# Interface mutations in an antibody Fv against a Clostridium phage-related transcription factor

A lysine on a loop between helices marks the site studied here, on a putative phage-related transcriptional factor from Clostridium. The binder is an antibody Fv, made of heavy-chain (HC) and light-chain (LC) variable domains. Nothing is measured in the laboratory: structures and outcomes alike are computed predictions.

Target sequence, possibly one domain of the protein: MIKIYISDLLGKYKKNQAWLAQETGIRPASISNFYYEKVKRIELDQLEAIYKAFKQLDKNIKFTDIINIVDNEEKAKD

Starting Fv: VH: QVQLVQSGAEVKKPGASVKVSCKASGYLSIEDDINWMRQAPGQGLEWMGWIEVLFSVTKYADKFQGRVTFTLDTSISTAYMELSRLRSDDTAVYYCARDNSFNTYFRYWGQGTLVTVSS VL: DVVMTQSPLSLPVTLGQPASISCRSSQSLLHSYHKNNLHWYLQKPGQSPQLLIYKVSNRASGVPDRFSGSGSGTDFTLKISRVEAEDVGVYYCMQSVLAVDTFGQGTKLEIK

Backbone model:
Amino acid sequence: MIKIYISDLLGKYKKNQAWLAQETGIRPASISNFYYEKVKRIELDQLEAIYKAFKQLDKNIKFTDIINIVDNEEKAKD
Amino acid sequence: QVQLVQSGAEVKKPGASVKVSCKASGYLSIEDDINWMRQAPGQGLEWMGWIEVLFSVTKYADKFQGRVTFTLDTSISTAYMELSRLRSDDTAVYYCARDNSFNTYFRYWGQGTLVTVSS
Amino acid sequence: DVVMTQSPLSLPVTLGQPASISCRSSQSLLHSYHKNNLHWYLQKPGQSPQLLIYKVSNRASGVPDRFSGSGSGTDFTLKISRVEAEDVGVYYCMQSVLAVDTFGQGTKLEIK
Repeated sequence: MIKIYISDLLGKYKKNQAWLAQETGIRPASISNFYYEKVKRIELDQLEAIYKAFKQLDKNIKFTDIINIVDNEEKAKD
Repeated sequence: QVQLVQSGAEVKKPGASVKVSCKASGYLSIEDDINWMRQAPGQGLEWMGWIEVLFSVTKYADKFQGRVTFTLDTSISTAYMELSRLRSDDTAVYYCARDNSFNTYFRYWGQGTLVTVSS
Repeated sequence: DVVMTQSPLSLPVTLGQPASISCRSSQSLLHSYHKNNLHWYLQKPGQSPQLLIYKVSNRASGVPDRFSGSGSGTDFTLKISRVEAEDVGVYYCMQSVLAVDTFGQGTKLEIK
């Protein structure tokens, strides 16, 4: 399955959804849906903007830190 | 095997700009960051910042913010550092550096470019 | 920014004797995702810097096993078990934990 890690990253860097909306230009409602993992799609330009926002905080950010494939056992544990 | 070859030495007057090139022997991978350092005569290494190949995101050390610009031309595997409003204390050897797989340490260094700023 | 402080800044050593260089960070370099990103470089006279040790204790390719690194958190050490003439130069530690990298001031190793 595919997991979105935006809530984990915001916590790690002590940032909130408002910061991410401001940095990316993405509507706050879309950021909230990413945060709570209530999405069935994400646009490529949204992924790029999110990546660029976190890259400014940590030069070792990869796309797999934002969105990745996990097995169902890991998701059940969360 | 990646090798980094920098442009030749430059002599500039105060207030001018300099643009140093850094050419990789192969193509630049999208996972790469190119880091820039300088070293004033008799002094230690100073980190200036990096530019990433993927989206050209840049990070500049606070000291250089507003005076330095990093750019890429990926078609010729070349990174550039431009420093403006030069002062005599910008006299230094300027280095580019990178690693093939990791952006946390610098395995490959350019040979250095001496920039001399004198009136 | 994290300040890296090296000691000593000047290190005269007799050939064949051990040498030790300290590097201390103003903040812990432990991070949940990027632990111990502390590296050592050697700049020989007239040359570009070269990677010596990465991530505290890993020797770069071609580096003799007389070089070793250790430490964690804020305190790091580079050791040379037996100094040779080719070891002359300036040693720098560098941290690269997040987005801003910082170097120590350098330690000049000389044969006395």

Numbering is sequential along each chain and follows no antibody scheme. Binder residues are marked HC or LC, and unmarked residues belong to the target.

In the starting design, the loop lysine, Lys59, forms a salt bridge with LC Asp101 and rests against HC Trp50. CDR-H2 covers the helix bearing Tyr51, Lys52 and Lys55, while the light chain meets Leu57, Asp58 and Asn60. Each variant is built on, and compared with, the best design so far, called the incumbent.

## 1. LC p.Ala99Tyr/p.Asp101Glu

The prediction is that LC p.Ala99Tyr/p.Asp101Glu greatly weakens binding. In the incumbent, LC Ala99 lies against Leu57 and LC Asp101 pairs with Lys59. The variant cannot be placed reliably on the target. The ring may crowd Leu57, or the longer acid may misalign the salt bridge, but the effects are not separable. Neither mutation is kept.

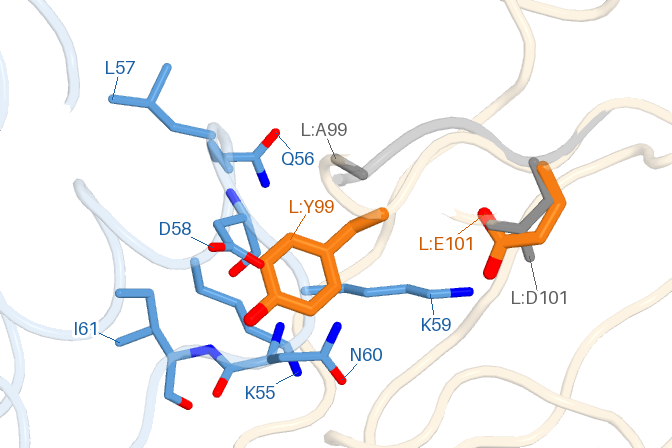
LC p.Ala99Tyr/p.Asp101Glu is overlaid on the earlier pose near Leu57 and Lys59, with old side chains gray, new ones orange and target residues blue. Here and below, any dashes link polar atoms that lie close in one sampled model; some don't hold up in repeat predictions, and the text doesn't count them.

## 2. LC p.Ala99Glu

One would expect LC p.Ala99Glu to bind far more weakly than the incumbent. The methyl group against Leu57 becomes a longer, charged side chain, and no dependable pose emerges. A carboxylate plausibly suits neither that nonpolar neighbor nor nearby Asp58. Alanine stays.

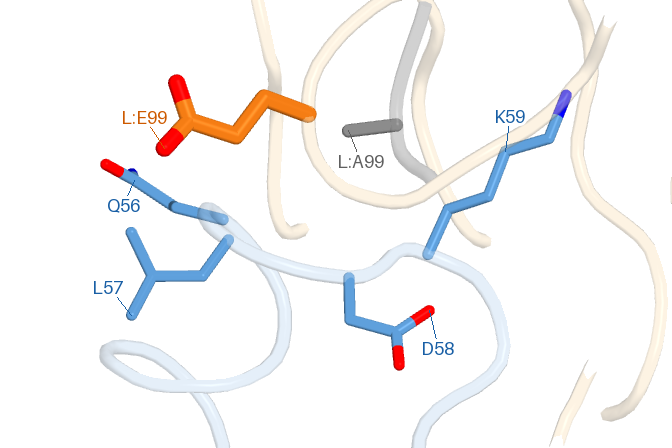
LC p.Ala99Glu is shown with Gln56, Leu57, Asp58 and Lys59.

## 3. HC p.Leu54His

Checked in silico, HC p.Leu54His looks like a downgrade. HC Leu54 packs against Tyr51, whereas the histidine variant has no trustworthy placement. The more polar imidazole may be a poorer partner for this aromatic surface. The starting design remains the incumbent.

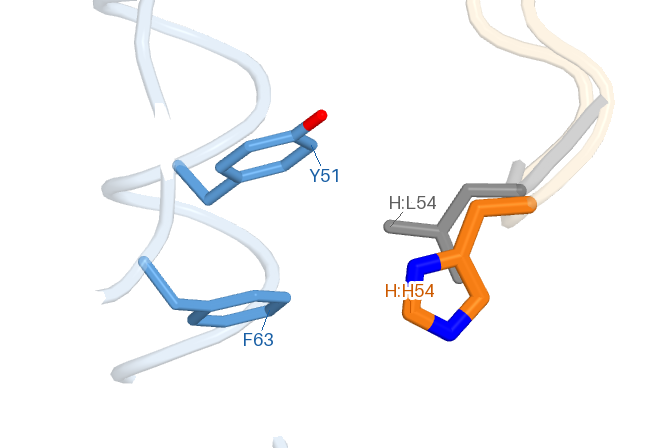
HC p.Leu54His is shown with Tyr51 and Phe63.

## 4. HC p.Asp33Arg

HC p.Asp33Arg is predicted to strengthen binding. The mutation gives up a salt bridge with Lys55 and puts a positive charge near both Lys55 and Lys59, which would ordinarily be unfavorable. However, the long arginine lies along Lys59 and hydrogen-bonds to its backbone, and HC Asp99 gains a salt bridge to the same lysine. This fuller engagement of the loop probably outweighs the repulsion.

Packing also shifts in CDR-H2: HC Leu54 reaches Phe63 and HC Val57 reaches Tyr51, while HC Glu52 and HC Phe55 lose some contact with the helix. The variant becomes the incumbent.

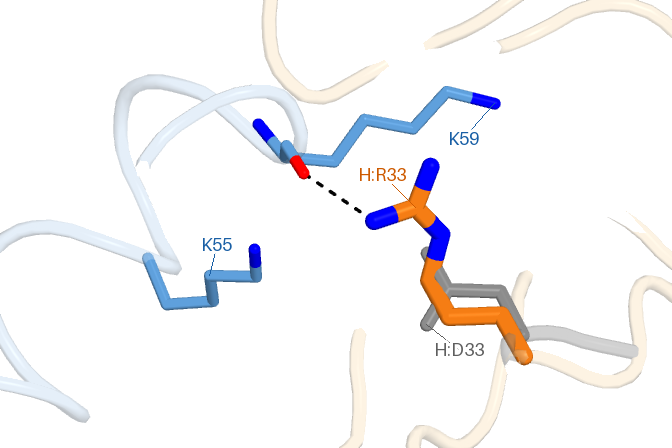
HC p.Asp33Arg is shown with Lys55 and Lys59.

## 5. HC p.Glu31Tyr

The HC p.Glu31Tyr variant is expected to bind more tightly than the incumbent. Glutamate makes no lasting target contact here, but tyrosine rests on Lys62 and hydrogen-bonds to the Phe63 backbone. Its ring can cover a lysine's aliphatic stem while its hydroxyl remains available for bonding. This seems to repay the loss of HC Leu54 packing on Phe63 and of a hydrogen bond between the LC Ser96 backbone and Asn60. The mutation is carried forward.

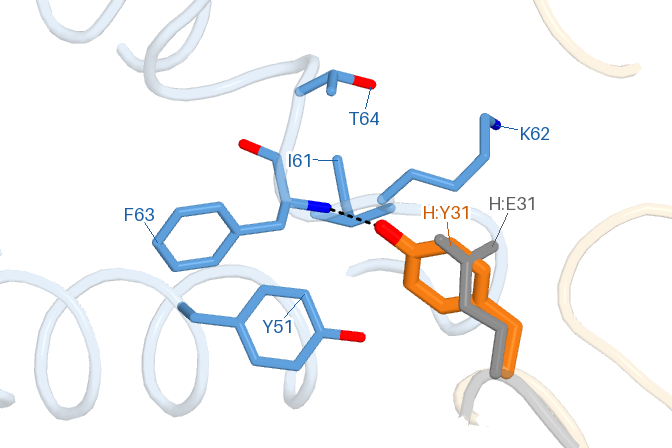
HC p.Glu31Tyr is shown with Tyr51, Lys62 and Phe63.

## 6. HC p.Glu52Trp/p.Thr104Asp

By computation, HC p.Glu52Trp/p.Thr104Asp is a severe downgrade. HC Glu52 normally hydrogen-bonds to Tyr51 and pairs with Lys55, while HC Thr104 touches Lys59. Tryptophan cannot supply that salt bridge and may be too bulky, but without a credible pose neither mutation can be singled out. Both are dropped.

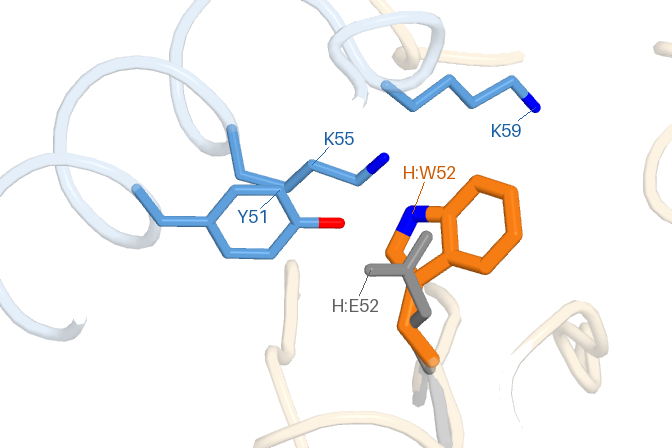
HC p.Glu52Trp is overlaid on the earlier pose beside Tyr51, Lys55 and Lys59.

## 7. LC p.Asp101Asn

LC p.Asp101Asn is predicted to weaken binding sharply. Asparagine keeps roughly the shape of aspartate but lacks the charge that pairs with Lys59, and the modelled complex becomes uncertain. So large an effect from so small a change suggests that the salt bridge matters. The incumbent stands.

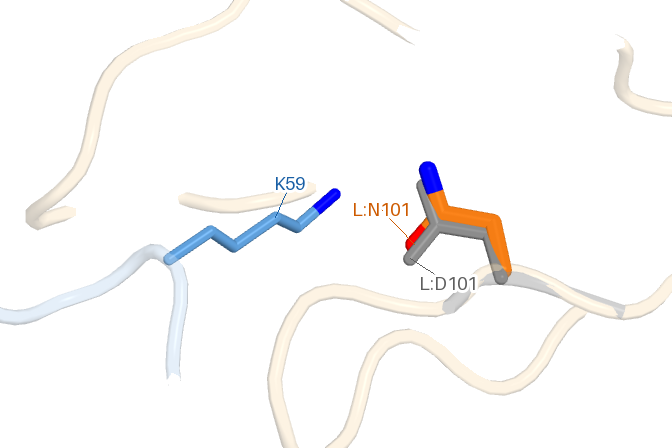
LC p.Asp101Asn is overlaid on the earlier pose beside Lys59.

## 8. LC p.Asp101Pro

One would expect LC p.Asp101Pro to bind much more weakly than the incumbent. Lys59 again loses its light-chain charge partner, and again no reliable pose results. Proline may also distort CDR-L3, although the asparagine result suggests that losing the charge is enough. Aspartate is retained.

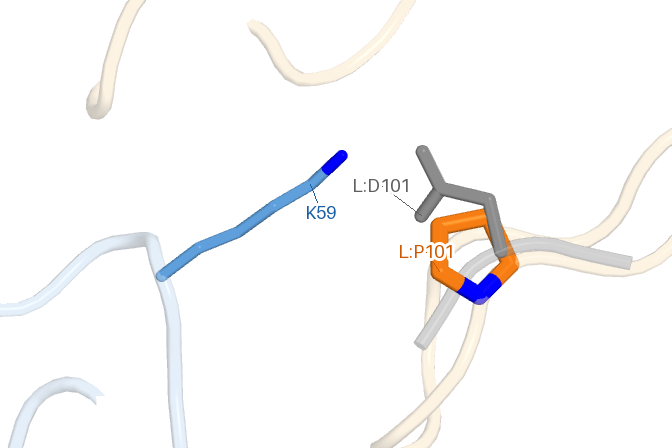
LC p.Asp101Pro is overlaid on the earlier pose beside Lys59.

## 9. HC p.Tyr31Gln/p.Leu54Asp

In silico, HC p.Tyr31Gln/p.Leu54Asp looks like a step down. Glutamine keeps neither the Lys62 packing nor the Phe63 backbone bond, and aspartate trades packing on Tyr51 for a hydrogen bond to it. HC Ser101 also loses its contacts with Lys55, Lys59 and Asn60. New packing of HC Lys59 on Gln56 and LC Ala99 on Asp58 apparently falls short of compensating. The pair is not adopted.

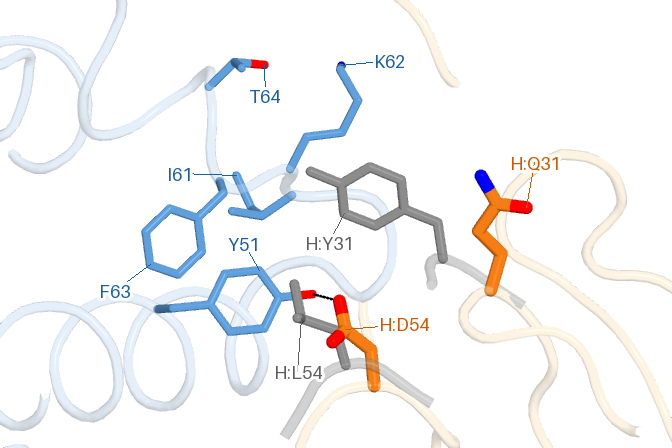
HC p.Tyr31Gln/p.Leu54Asp is shown with Tyr51, Lys62 and Phe63.

## 10. LC p.Leu98Val

The prediction for LC p.Leu98Val is much weaker binding. LC Leu98 leans on Asp58 and forms a main-chain hydrogen bond with the Lys59 backbone. The variant has no well-defined pose, so contacts cannot explain the result. One possibility is that valine, branched close to the backbone, disfavors the conformation this bond needs. Leucine stays.

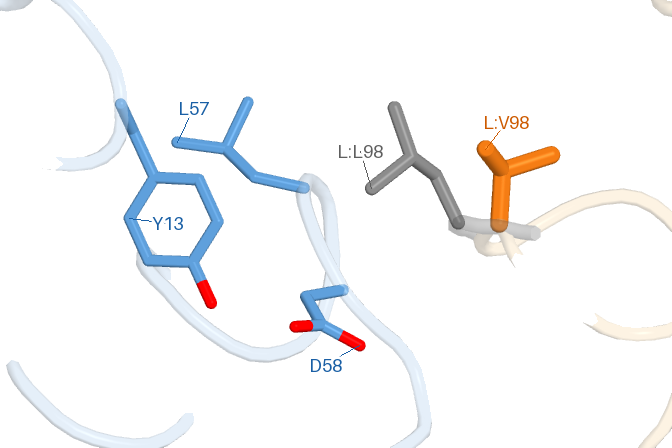
LC p.Leu98Val is shown with Tyr13, Leu57 and Asp58.

## 11. LC p.Tyr33Phe/p.Leu98Gly

The LC p.Tyr33Phe/p.Leu98Gly variant is expected to bind about as tightly as the incumbent. Phenylalanine contacts Lys12 as tyrosine does. Glycine gives up the Asp58 packing but preserves the backbone bond to Lys59, while LC Ala99 gains contact with Gln56 and a main-chain bond to the Leu57 backbone. Backbone geometry may therefore matter more than side-chain bulk at LC position 98, although the mutations could offset each other. The incumbent is unchanged.

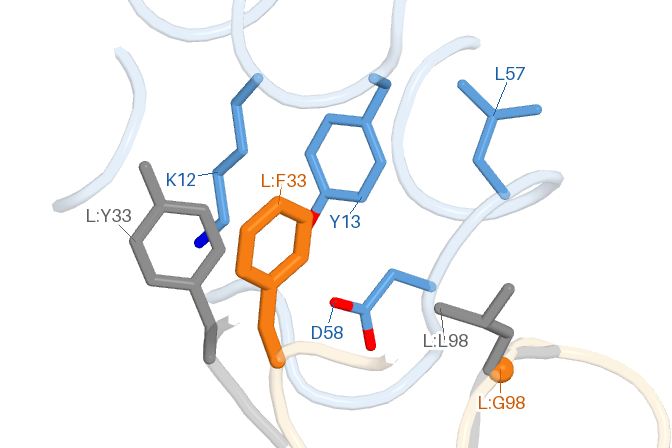
LC p.Tyr33Phe/p.Leu98Gly is shown with Lys12, Tyr13, Leu57 and Asp58.

## 12. HC p.Asn35Tyr

As modelled, HC p.Asn35Tyr is a major downgrade. Asparagine only grazes Lys59, whereas tyrosine packs against it. However, the salt bridge from HC Asp99 to Lys59 disappears, as do the contacts of HC Tyr31 with Lys62 and Phe63. The larger ring seems to gain its contact by displacing more valuable ones, and it is not kept.

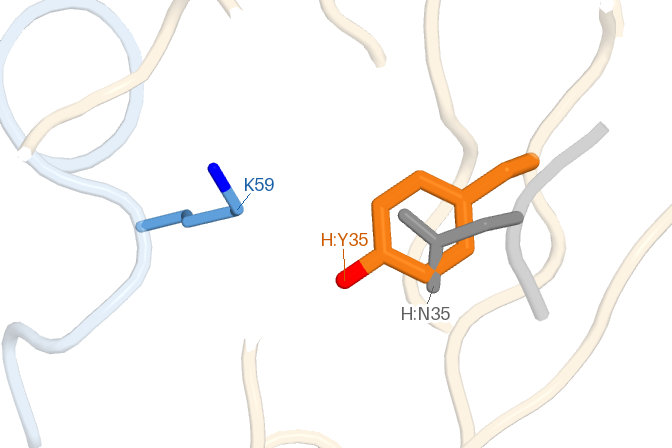
HC p.Asn35Tyr is shown with Lys59.

## 13. HC p.Glu52Val/p.Val57Ile

HC p.Glu52Val/p.Val57Ile is predicted to weaken binding greatly. Valine cannot reproduce the polar bonds of HC Glu52 to Tyr51 and Lys55, and isoleucine adds bulk where HC Val57 already meets Tyr51, Lys52 and Lys55. No convincing pose is obtained. Loss of the glutamate, shared with variant 6, is a plausible cause but is not isolated. Neither mutation is retained.

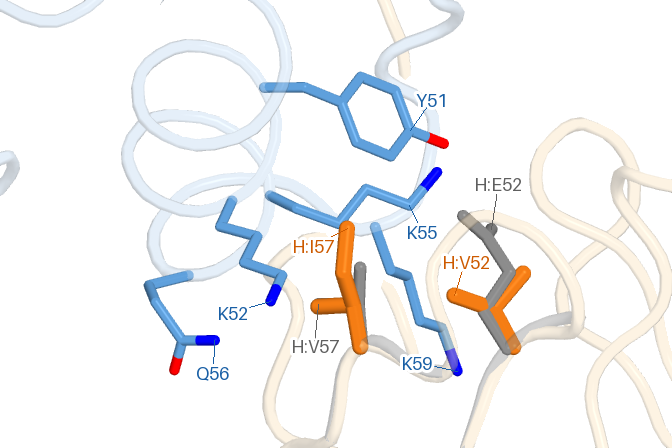
HC p.Glu52Val/p.Val57Ile is overlaid on the earlier pose near Tyr51, Lys52 and Lys55.

## 14. HC p.Phe102Tyr/p.Thr104Pro

One would expect HC p.Phe102Tyr/p.Thr104Pro to bind more tightly than the incumbent. Tyrosine maintains the aromatic contact with Lys62, and proline sits against Asn60, where threonine touched Lys59. HC Arg33 also gains a hydrogen bond to Asn60. Proline may stiffen CDR-H3 in a suitable shape, but the credit belongs to the pair. Both mutations enter the incumbent.

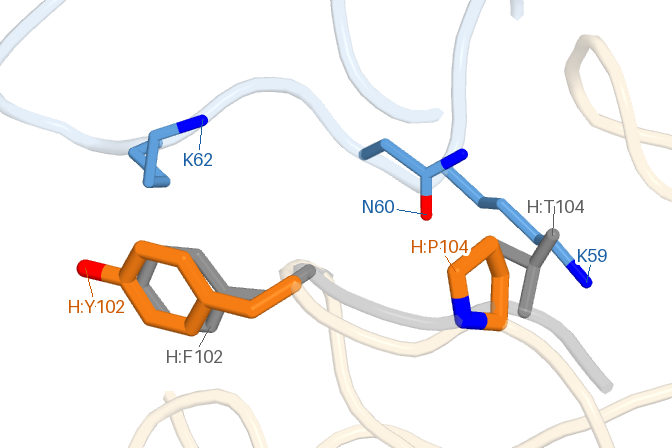
HC p.Phe102Tyr/p.Thr104Pro is shown with Lys59, Asn60 and Lys62.

## 15. HC p.Glu52Asp/LC p.Ala99Ser

Checked in silico, HC p.Glu52Asp/LC p.Ala99Ser looks like a large downgrade. The shorter acid still pairs with Lys55 and now packs against it, but loses the hydrogen bond to Tyr51. Serine exchanges nonpolar contact with Leu57 for a bond to the Gln56 backbone. Either loss could be responsible, conservative though both mutations appear. The incumbent stands.

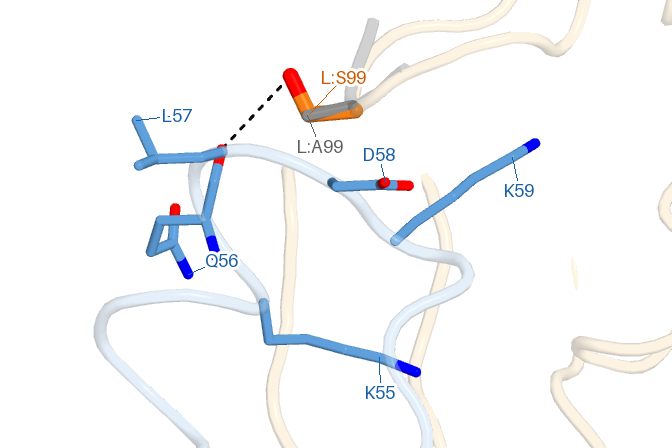
LC p.Ala99Ser is shown with target residues Lys55 through Lys59.

## 16. HC p.Arg33Gly

The prediction is that HC p.Arg33Gly weakens binding. Glycine relieves the like-charge proximity but forfeits the packing on Lys59 and the hydrogen bonds to that residue's backbone and to Asn60. Among other shifts, HC Asn35 gains a bond to Lys59, and HC Glu52 packs on the helix but loses its Lys55 salt bridge. Arginine's contacts appear worth their electrostatic cost, and it stays.

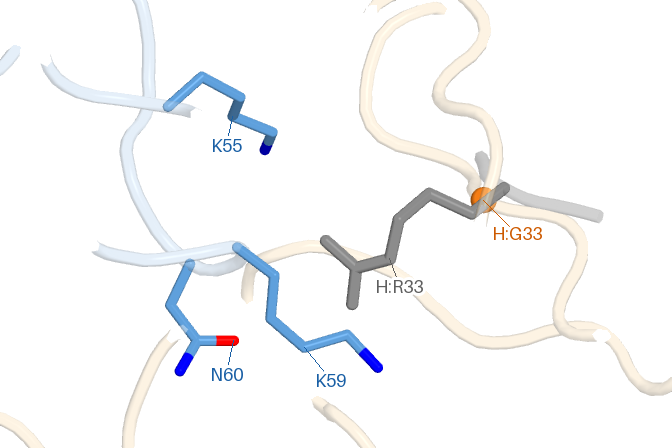
HC p.Arg33Gly is shown with Lys55, Lys59 and Asn60.

## 17. HC p.Tyr31Ala

The HC p.Tyr31Ala variant is expected to bind more weakly than the incumbent. By now the tyrosine touches Tyr51 as well as Lys62 and still bonds to the Phe63 backbone. Alanine, presumably too short, makes no persistent contact, and LC His34 also loses its packing on Asp58. Tyrosine is retained.

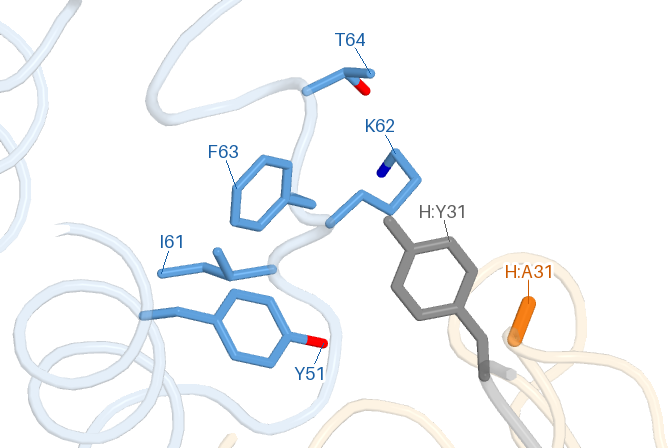
HC p.Tyr31Ala is shown with Tyr51, Lys62 and Phe63.

## 18. HC p.Tyr31Asp/LC p.Leu98Asp

By computation, HC p.Tyr31Asp/LC p.Leu98Asp is a steep downgrade. HC Asp31 keeps none of the tyrosine's contacts. LC Asp98 merely brushes Leu57, Asp58 and Lys59 and lacks the backbone bond, perhaps because Asp58 repels it. HC Val57 also parts from Tyr51 and HC Lys59 loses its bond to Gln56, while new packing on Tyr51 and Tyr13 does not appear to compensate. Both mutations are dropped.

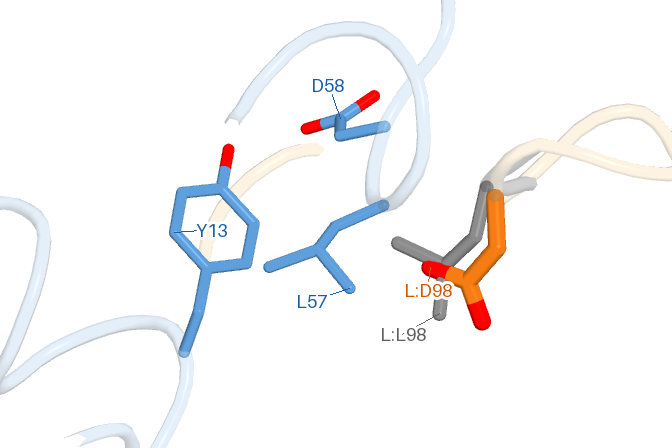
LC p.Leu98Asp is shown with Tyr13, Leu57 and Asp58.

## Final design and preferences of the site

The best design is variant 14, which carries HC p.Glu31Tyr/p.Asp33Arg/p.Phe102Tyr/p.Thr104Pro with the light chain unchanged. It is predicted to bind far better than the starting design, and its interface is modelled with confidence.

Final Fv: VH: QVQLVQSGAEVKKPGASVKVSCKASGYLSIYDRINWMRQAPGQGLEWMGWIEVLFSVTKYADKFQGRVTFTLDTSISTAYMELSRLRSDDTAVYYCARDNSYNPYFRYWGQGTLVTVSS VL: DVVMTQSPLSLPVTLGQPASISCRSSQSLLHSYHKNNLHWYLQKPGQSPQLLIYKVSNRASGVPDRFSGSGSGTDFTLKISRVEAEDVGVYYCMQSVLAVDTFGQGTKLEIK

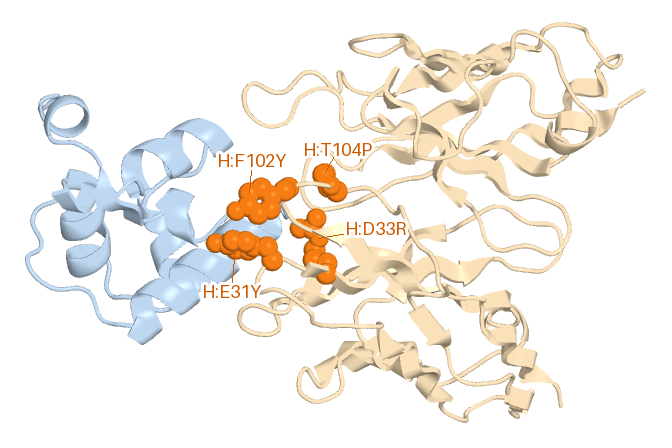
The final complex is shown with the target pale blue, the binder pale orange and side chains that differ from the start as orange spheres.

The predictions favor a binder that engages both the side chain and the backbone of Lys59. Acids at LC position 101 and HC position 99 meet its charge, HC Trp50 and HC Arg33 pack along it, and the arginine and the main chain at LC position 98 bond to its backbone. Further along the loop, they favor tyrosine at HC position 31 for Lys62 and Phe63, and HC Tyr102 together with HC Pro104 for Lys62 and Asn60.

On the helix, the preferred arrangement has nonpolar HC Leu54, HC Phe55 and HC Val57 around Tyr51, and a small alanine at LC position 99 against Leu57. Glutamate at HC position 52 reaches both Tyr51 and Lys55, although the evidence for keeping it comes only from paired mutations.

The predictions argue against neutralizing LC Asp101, placing valine at LC position 98, introducing acids near Leu57 and Asp58, or adding a bulky ring at HC position 35. Charge matching alone is a poor guide to this lysine-rich site: at HC position 33, an arginine that reaches the loop backbone is favored over an acid that forms a salt bridge.